# Side-chain changes in a nanobody against a WXG100 protein

The nanobody covers a helical surface of a WXG100 family type VII secretion target from Verrucomicrobiota, where hydrophobic side chains lie among polar and charged ones. Every structure and binding effect described here is a computational prediction, not a measurement.

Target sequence: MTGAQNRLLGLLKDLQAHWDRTRECWRDDKALEFEQRFLNELTSQVNQTIAALDTLERVLQQIRRDCE

Starting binder: EVQLVESGGGLVQPGGSLRLSCAASGRSYSIPAMAWYRQAPGKGRELVAGITDGGSTVYADSVKGRFTISRDNAKNTLYLQMNSLRPEDTAVYYCAANVILLSRSLLQLETAYAYWGQGTLVTVSS

Backbone model:
């Protein structure tokens, strides 16, 4: 799953760059609310998902070793 | 996956100093942010300090001026220099890391940290 995780992180870094550019011209209370509501939640969910995928990969590797 | 191992905890007298270390190993991910959290007995876990790979920092008000967070990106190691220790600093100290940080304001967000160490106990007592 490293390849899939790397592709996801690459897309999110592109999103971060787009957000940084948008923030240069969008700085009102709505921009702050968007960052707090959506980017906060997205960041949290992605980090938790990657950790869960690492755990699953470890479990699957252990299962394969037990079948050998 | 990222494995985090804390060290440097122990028993120290009030006014003393300790330096905590956290070694990150496993994958060769870029680690955008690392942080120290602590949990006193019977209390919730709280942020102590955080640092980005670019060097931006945040500190809890209770430790400003006494604690200094730093990291060595070449060694993948996080540090916490703790000076002027008080009995209320007694806690288990945890190292935390993430894999993506979409905004620097999220350095303080506990749920943004995906990987956690097992903790190192710091006891400040005479």
């Amino acid at each position: 799953m490293t390849g899939a995780q790397n592709r996801l992180l690459g897309l999110l870094k592109d999103l971060q760059a787009h957000w940084d550019r948008t923030r240069e011209c969008w700085r009102d209370d709505k921009a702050l609310e968007f960052e707090q509501r959506f980017l906060n939640e997205l960041t949290s969910q992605v980090n938790q998902t990657i950790a869960a995928l690492d755990t699953l990969e470890r479990v699957l590797q252990q299962i394969r070793r037990d079948c050998e | 996956e990222v494995q985090l191992v804390e060290s440097g905890g122990g028993l120290v007298q009030p006014g003393g100093s300790l330096r905590l270390s956290c070694a990150a190993s496993g994958r060769s991910y870029s680690i955008p942010a690392m942080a120290w959290y602590r949990q006193a007995p019977g209390k919730g876990r709280e942020l102590v300090a955080g640092i980005t790979d670019g060097g931006s920092t945040v500190y809890a008000d209770s430790v400003k001026g006494r604690f200094t967070i730093s990291r060595d990106n070449a060694k993948n190691t996080l540090y916490l220099q703790m000076n002027s220790l008080r009995p209320e600093d007694t806690a288990v100290y945890y190292c935390a890391a993430n894999v993506i940080l979409l905004s620097r304001s999220l350095l303080q967000l506990e749920t943004a940290y995906a990987y956690w160490g097992q903790g190192t106990l710091v006891t400040v007592s005479s």

Residues are numbered sequentially along each chain, not by an antibody scheme. The binder's CDR3 loop supplies most of the contacts, reaching target residues L12, K13 and Q16 and the stretch from E35 to D54. Each variant is made from the best design so far, called the incumbent, and compared with it.

1. T111D changes a CDR3 threonine that hydrogen-bonds to target S44 and Q48 through its backbone and to S44 through its hydroxyl. Bearing this change, the binder is predicted to bind with about the same strength, so the incumbent stays. Aspartate keeps only the backbone bonds, suggesting that the hydroxyl is dispensable.

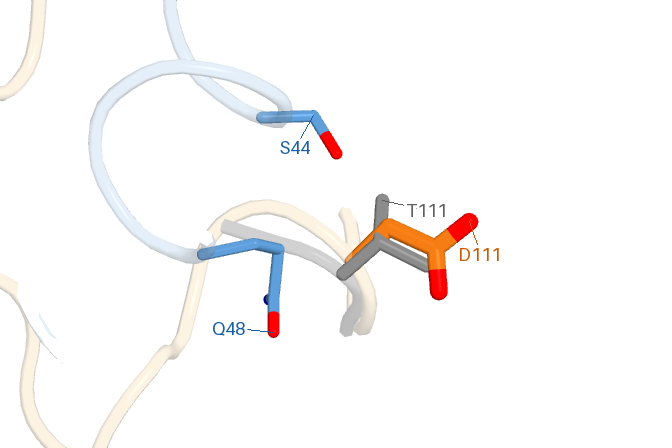
T111D beside target S44 and Q48, with the old side chain gray, the new one orange and target residues blue. These views use one predicted model apiece and draw its polar contacts as dashes; the text counts only contacts that most of the models share.

2. I100N replaces a CDR3 isoleucine that packs against target L12, K13 and V46 and makes a backbone hydrogen bond to N47. The prediction is that it may render the binder less potent than the incumbent, and it is dropped. The variant cannot be placed reliably, but a polar amide probably suits this largely hydrophobic patch poorly.

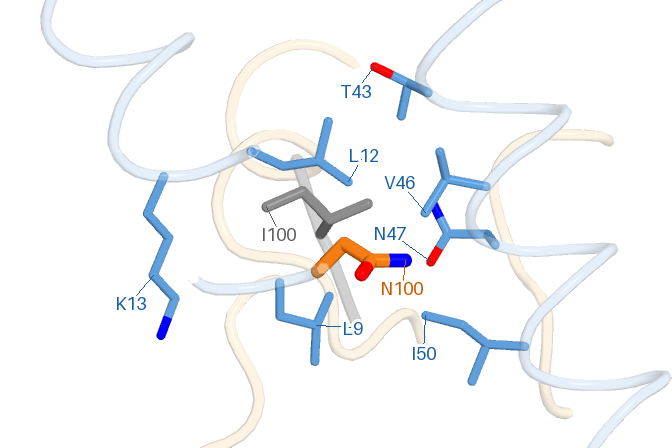
I100N laid onto the incumbent's pose, with target L9, L12, K13, V46 and N47.

3. L109I alters a CDR3 leucine resting against target N40. The computed binding call is no change, and leucine stays. Isoleucine also meets N40, so either shape seems to serve, although some contacts elsewhere lapse, including that of binder L102 with target L12.

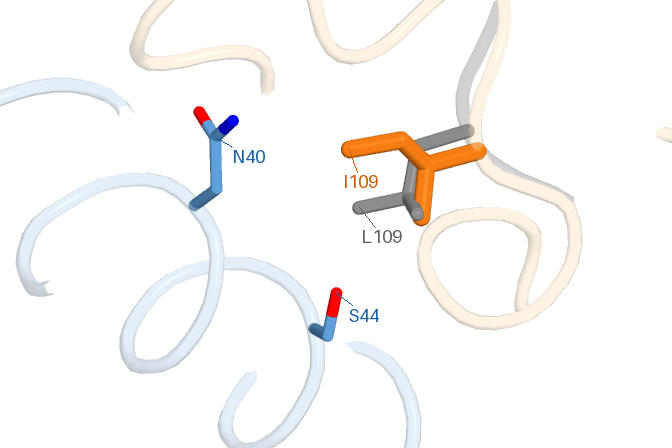
L109I with target N40 and S44.

4. I100S puts serine where isoleucine touches target L12, K13 and V46. With this change the binder is predicted to bind less strongly, and the incumbent stands. No dependable pose emerges. Serine, like asparagine, presumably offers too little nonpolar surface to cover the patch.

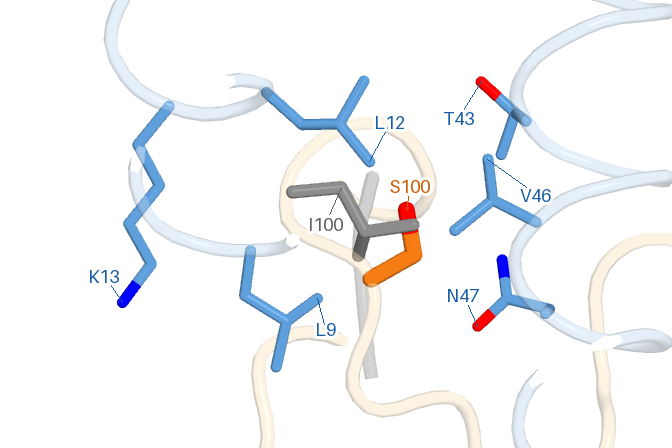
I100S laid onto the incumbent's pose, with target L9, L12, K13, V46 and N47.

5. L106I moves the branch point of a CDR3 side chain lying against target N40 and T43. It is expected to leave the binder about as potent as the incumbent and is not kept. Isoleucine preserves both contacts, which may explain the tie. Elsewhere, binder S103 gains a hydrogen bond to target N40, while binder V99 stops packing against target N47.

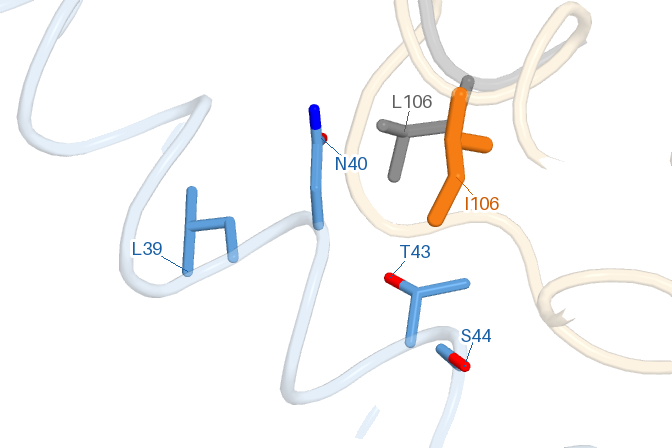
L106I with target L39, N40, T43 and S44.

6. S103N enlarges a CDR3 serine that touches and hydrogen-bonds to target E35. The predicted call is no change in binding, so serine remains. The variant's pose is too uncertain to show whether asparagine takes over that bond.

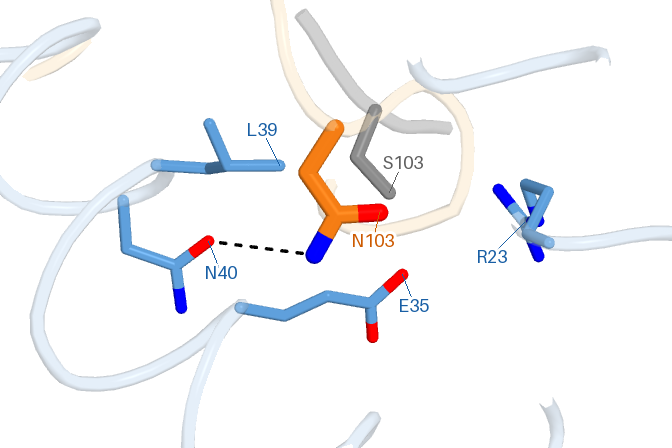
S103N with target R23, E35, L39 and N40.

7. Y115I replaces a CDR3 tyrosine that lies against target A51 and hydrogen-bonds to D54. Carrying isoleucine here, the binder is predicted to bind less strongly, and tyrosine is retained. The new contacts are unresolved, but isoleucine lacks both the ring and the hydroxyl, and either loss could be responsible.

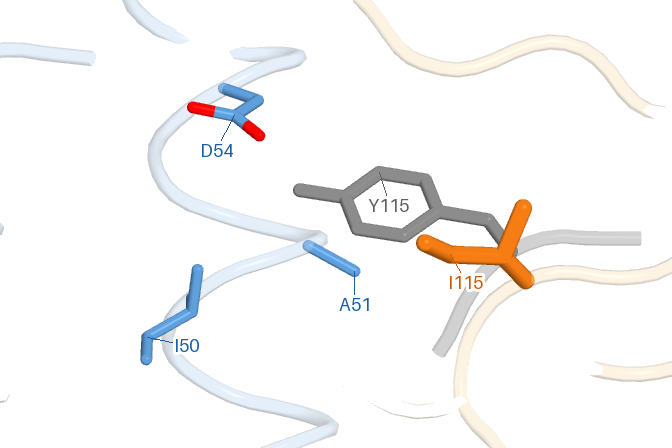
Y115I with target I50, A51 and D54.

8. T111L puts a hydrophobic residue in place of the threonine bonded to target S44 and Q48. As modelled, it leaves potency about level with the incumbent, which stays. Leucine keeps the backbone bonds to both residues, as aspartate does, so this position appears to work mainly through its backbone.

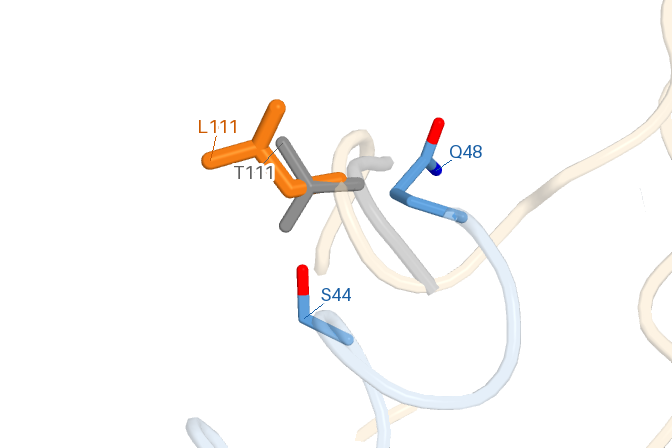
T111L with target S44 and Q48.

9. L101K introduces a positive charge at a CDR3 leucine whose contact is a backbone hydrogen bond to target Q16. The computed call is a loss of binding, and the change is discarded. There is no trustworthy pose, and the old contact does not explain the result, since lysine has the same backbone groups.

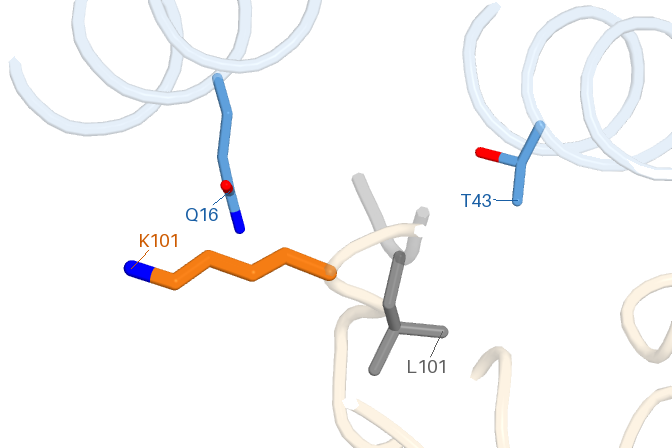
L101K laid onto the incumbent's pose, with target Q16 and T43.

10. S30D adds a negative charge at a CDR1 serine that has no persistent contact with the target. Bearing S30D, the binder is predicted to bind more strongly, and this variant becomes the incumbent. Aspartate forms a salt bridge with target K13, a likely source of the gain. Binder Y29 and A114 also settle against target Q5 and Q48, respectively, while binder E1 loses its backbone bond to target D54 and binder V99 its packing against target N47.

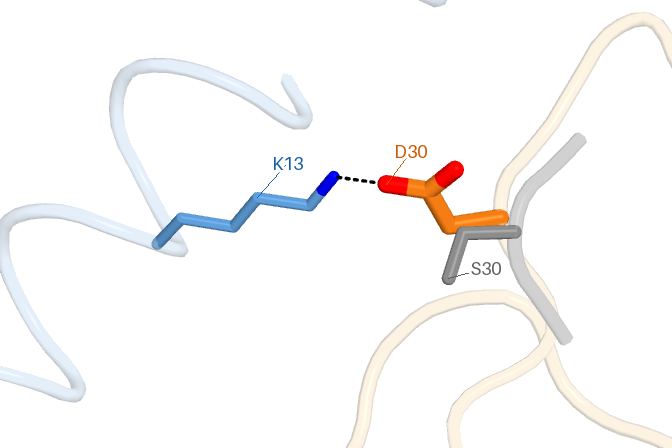
S30D with target K13.

11. I100Y places an aromatic ring where the incumbent's isoleucine meets target L9, L12, K13 and V46. It is predicted to leave the binder about equally potent, so isoleucine stays. Tyrosine packs against target L9, L12, T43 and V46, keeps the backbone bond to N47 and hydrogen-bonds to the backbone of L12. Nearby, binder L102 shifts from target L12, L42 and T43 to L15 and L39. Taken with the asparagine and serine variants, this suggests that position 100 needs nonpolar bulk more than one exact shape.

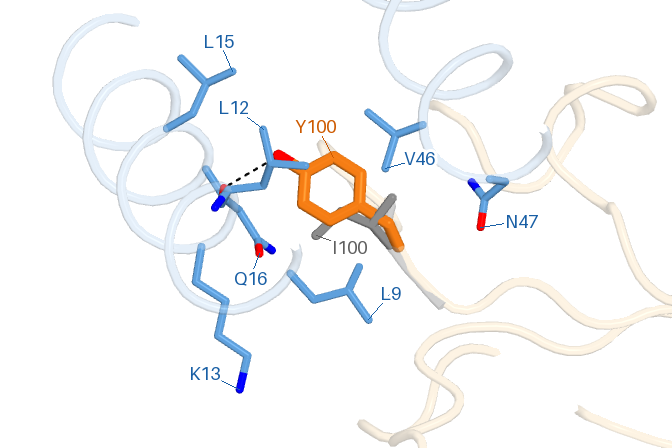
I100Y with target L9, L12, K13, L15, Q16, V46 and N47.

12. V99L lengthens a CDR3 valine that sits against target L9 and I50, its backbone bonded to N47. The predicted binding call is a large loss, and valine is kept. Without a reliable pose the cause is uncertain. Leucine may crowd a tight site, or valine's branching close to the backbone may help shape the loop.

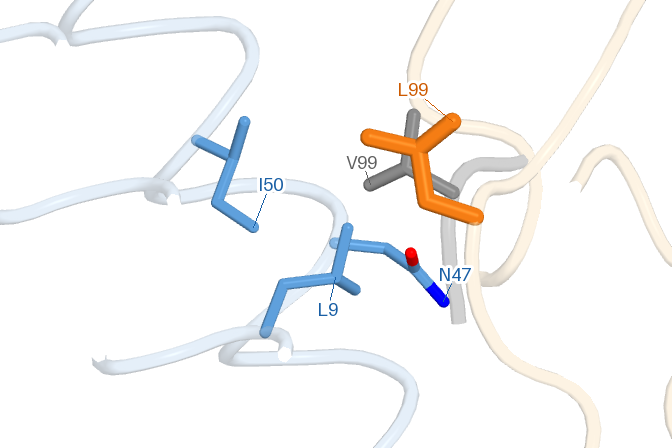
V99L with target L9, N47 and I50.

13. Y113N removes the ring from a CDR3 residue whose backbone hydrogen-bonds to target Q48. With asparagine here, the binder is predicted to bind far less strongly, and the incumbent holds. The variant has no well-defined pose, and a backbone contact alone cannot account for the drop. The tyrosine may support the fold of the binder's own loop.

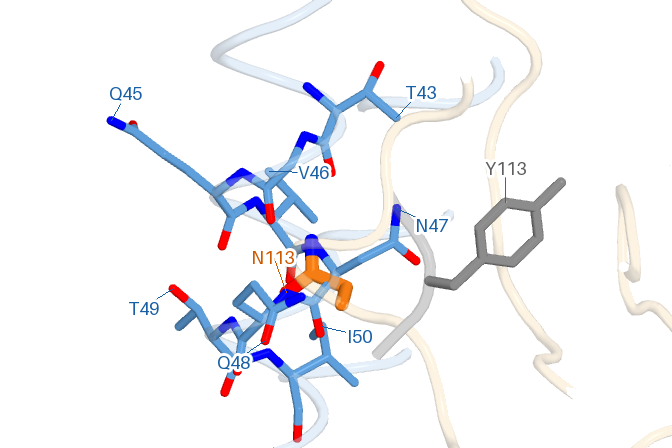
Y113N laid onto the incumbent's pose, with target residues T43 through I50.

14. L101S puts a small polar residue in place of the leucine whose backbone bonds to target Q16. It is expected to render the binder far less potent than the incumbent and is set aside. Its contacts cannot be assigned. Since lysine also fares worse, leucine's hydrophobic side chain may help organize CDR3.

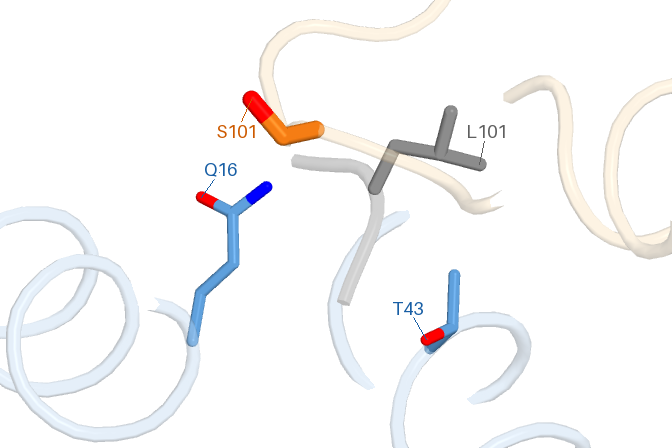
L101S laid onto the incumbent's pose, with target Q16 and T43.

15. L106A trims the leucine that now touches target L39, N40 and T43. The computed binding call is a gain, and the variant becomes the incumbent, carrying S30D/L106A. Alanine touches only T43. Binder S103 and S105 gain hydrogen bonds to target N40, and S103 gives up its bond to target E35. The smaller side chain may let the loop settle closer to N40. The new S103 bond is unlikely to be the whole explanation, because L106I produces it without a gain.

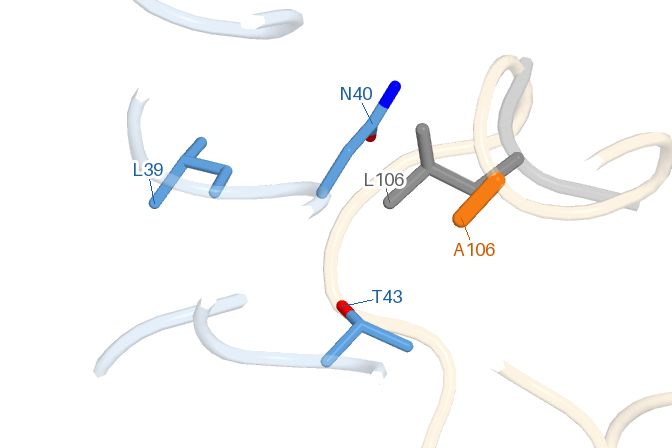
L106A with target L39, N40 and T43.

16. N98Q extends a CDR3 asparagine that rests against target N47. Bearing the longer amide, the binder has essentially unchanged predicted affinity, and asparagine stays. Glutamine only grazes target T43 and N47, suggesting that close packing here contributes little.

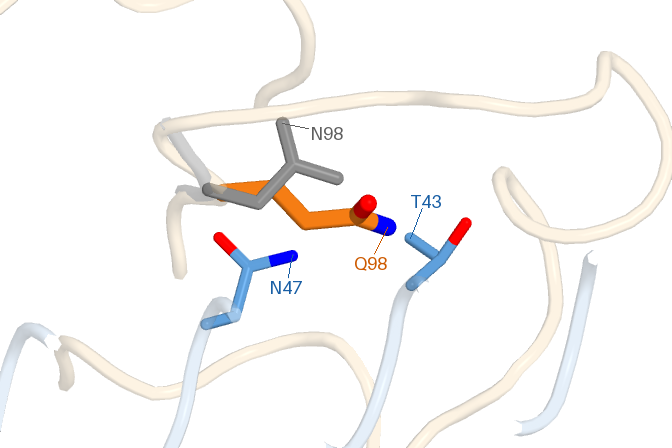
N98Q with target T43 and N47.

17. S103G removes the side chain of a serine that now touches target E35 and hydrogen-bonds to N40. It is predicted to render the binder more potent than the incumbent, and it is kept. Glycine merely brushes target W19 and E35. Elsewhere, binder L102 gains packing against target L15, binder V99 trades packing against target L9 for a backbone bond to K13, and binder Y29 exchanges packing against target Q5 for a hydrogen bond to it. The salt bridge between binder D30 and target K13 is lost. Glycine's backbone freedom, which neither serine nor asparagine matches, may allow the loop to seat better.

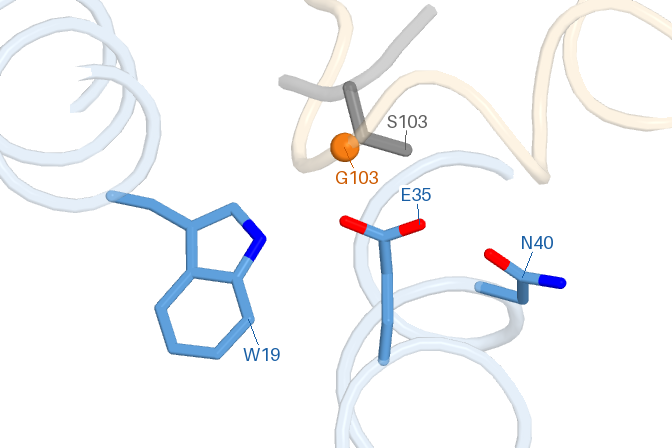
S103G with target W19, E35 and N40.

The best design of the series carries S30D/S103G/L106A. It ranks far above the start in predicted binding, and its interface is modelled with confidence.

Final binder: EVQLVESGGGLVQPGGSLRLSCAASGRSYDIPAMAWYRQAPGKGRELVAGITDGGSTVYADSVKGRFTISRDNAKNTLYLQMNSLRPEDTAVYYCAANVILLGRSALQLETAYAYWGQGTLVTVSS

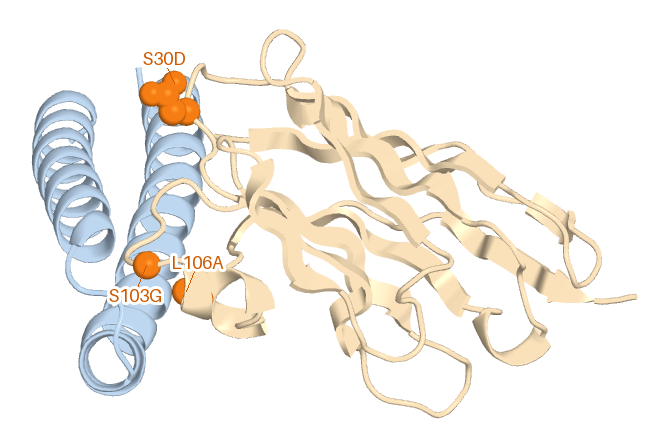
The whole final complex, with the target pale blue, the binder pale orange and the side chains that differ from the start as orange spheres.

Against this target, the predictions favor a hydrophobic CDR3 segment at binder positions 99 to 102. They prefer valine at 99 against target I50, and a bulky, largely nonpolar residue such as isoleucine or tyrosine at 100 against target L9, L12 and V46. Binder L102, never varied, covers target L15, Q16, L42 and T43. Tyrosine is favored at 115, where it meets target A51 and D54. Binder L101 and Y113 are also worth keeping, even though they contact the target through their backbones.

Near target E35, N40 and T43, the predictions favor small residues, with glycine at binder position 103 and alanine at 106. They also favor aspartate at binder position 30 beside target K13, although in the final design that link is a backbone hydrogen bond rather than a salt bridge. Binder positions 98, 109 and 111 tolerate the changes tried without benefiting from them. The changes to avoid, by these predictions, are small polar residues at 100, lysine or serine at 101, the longer leucine at 99, and loss of the tyrosine at 113 or 115.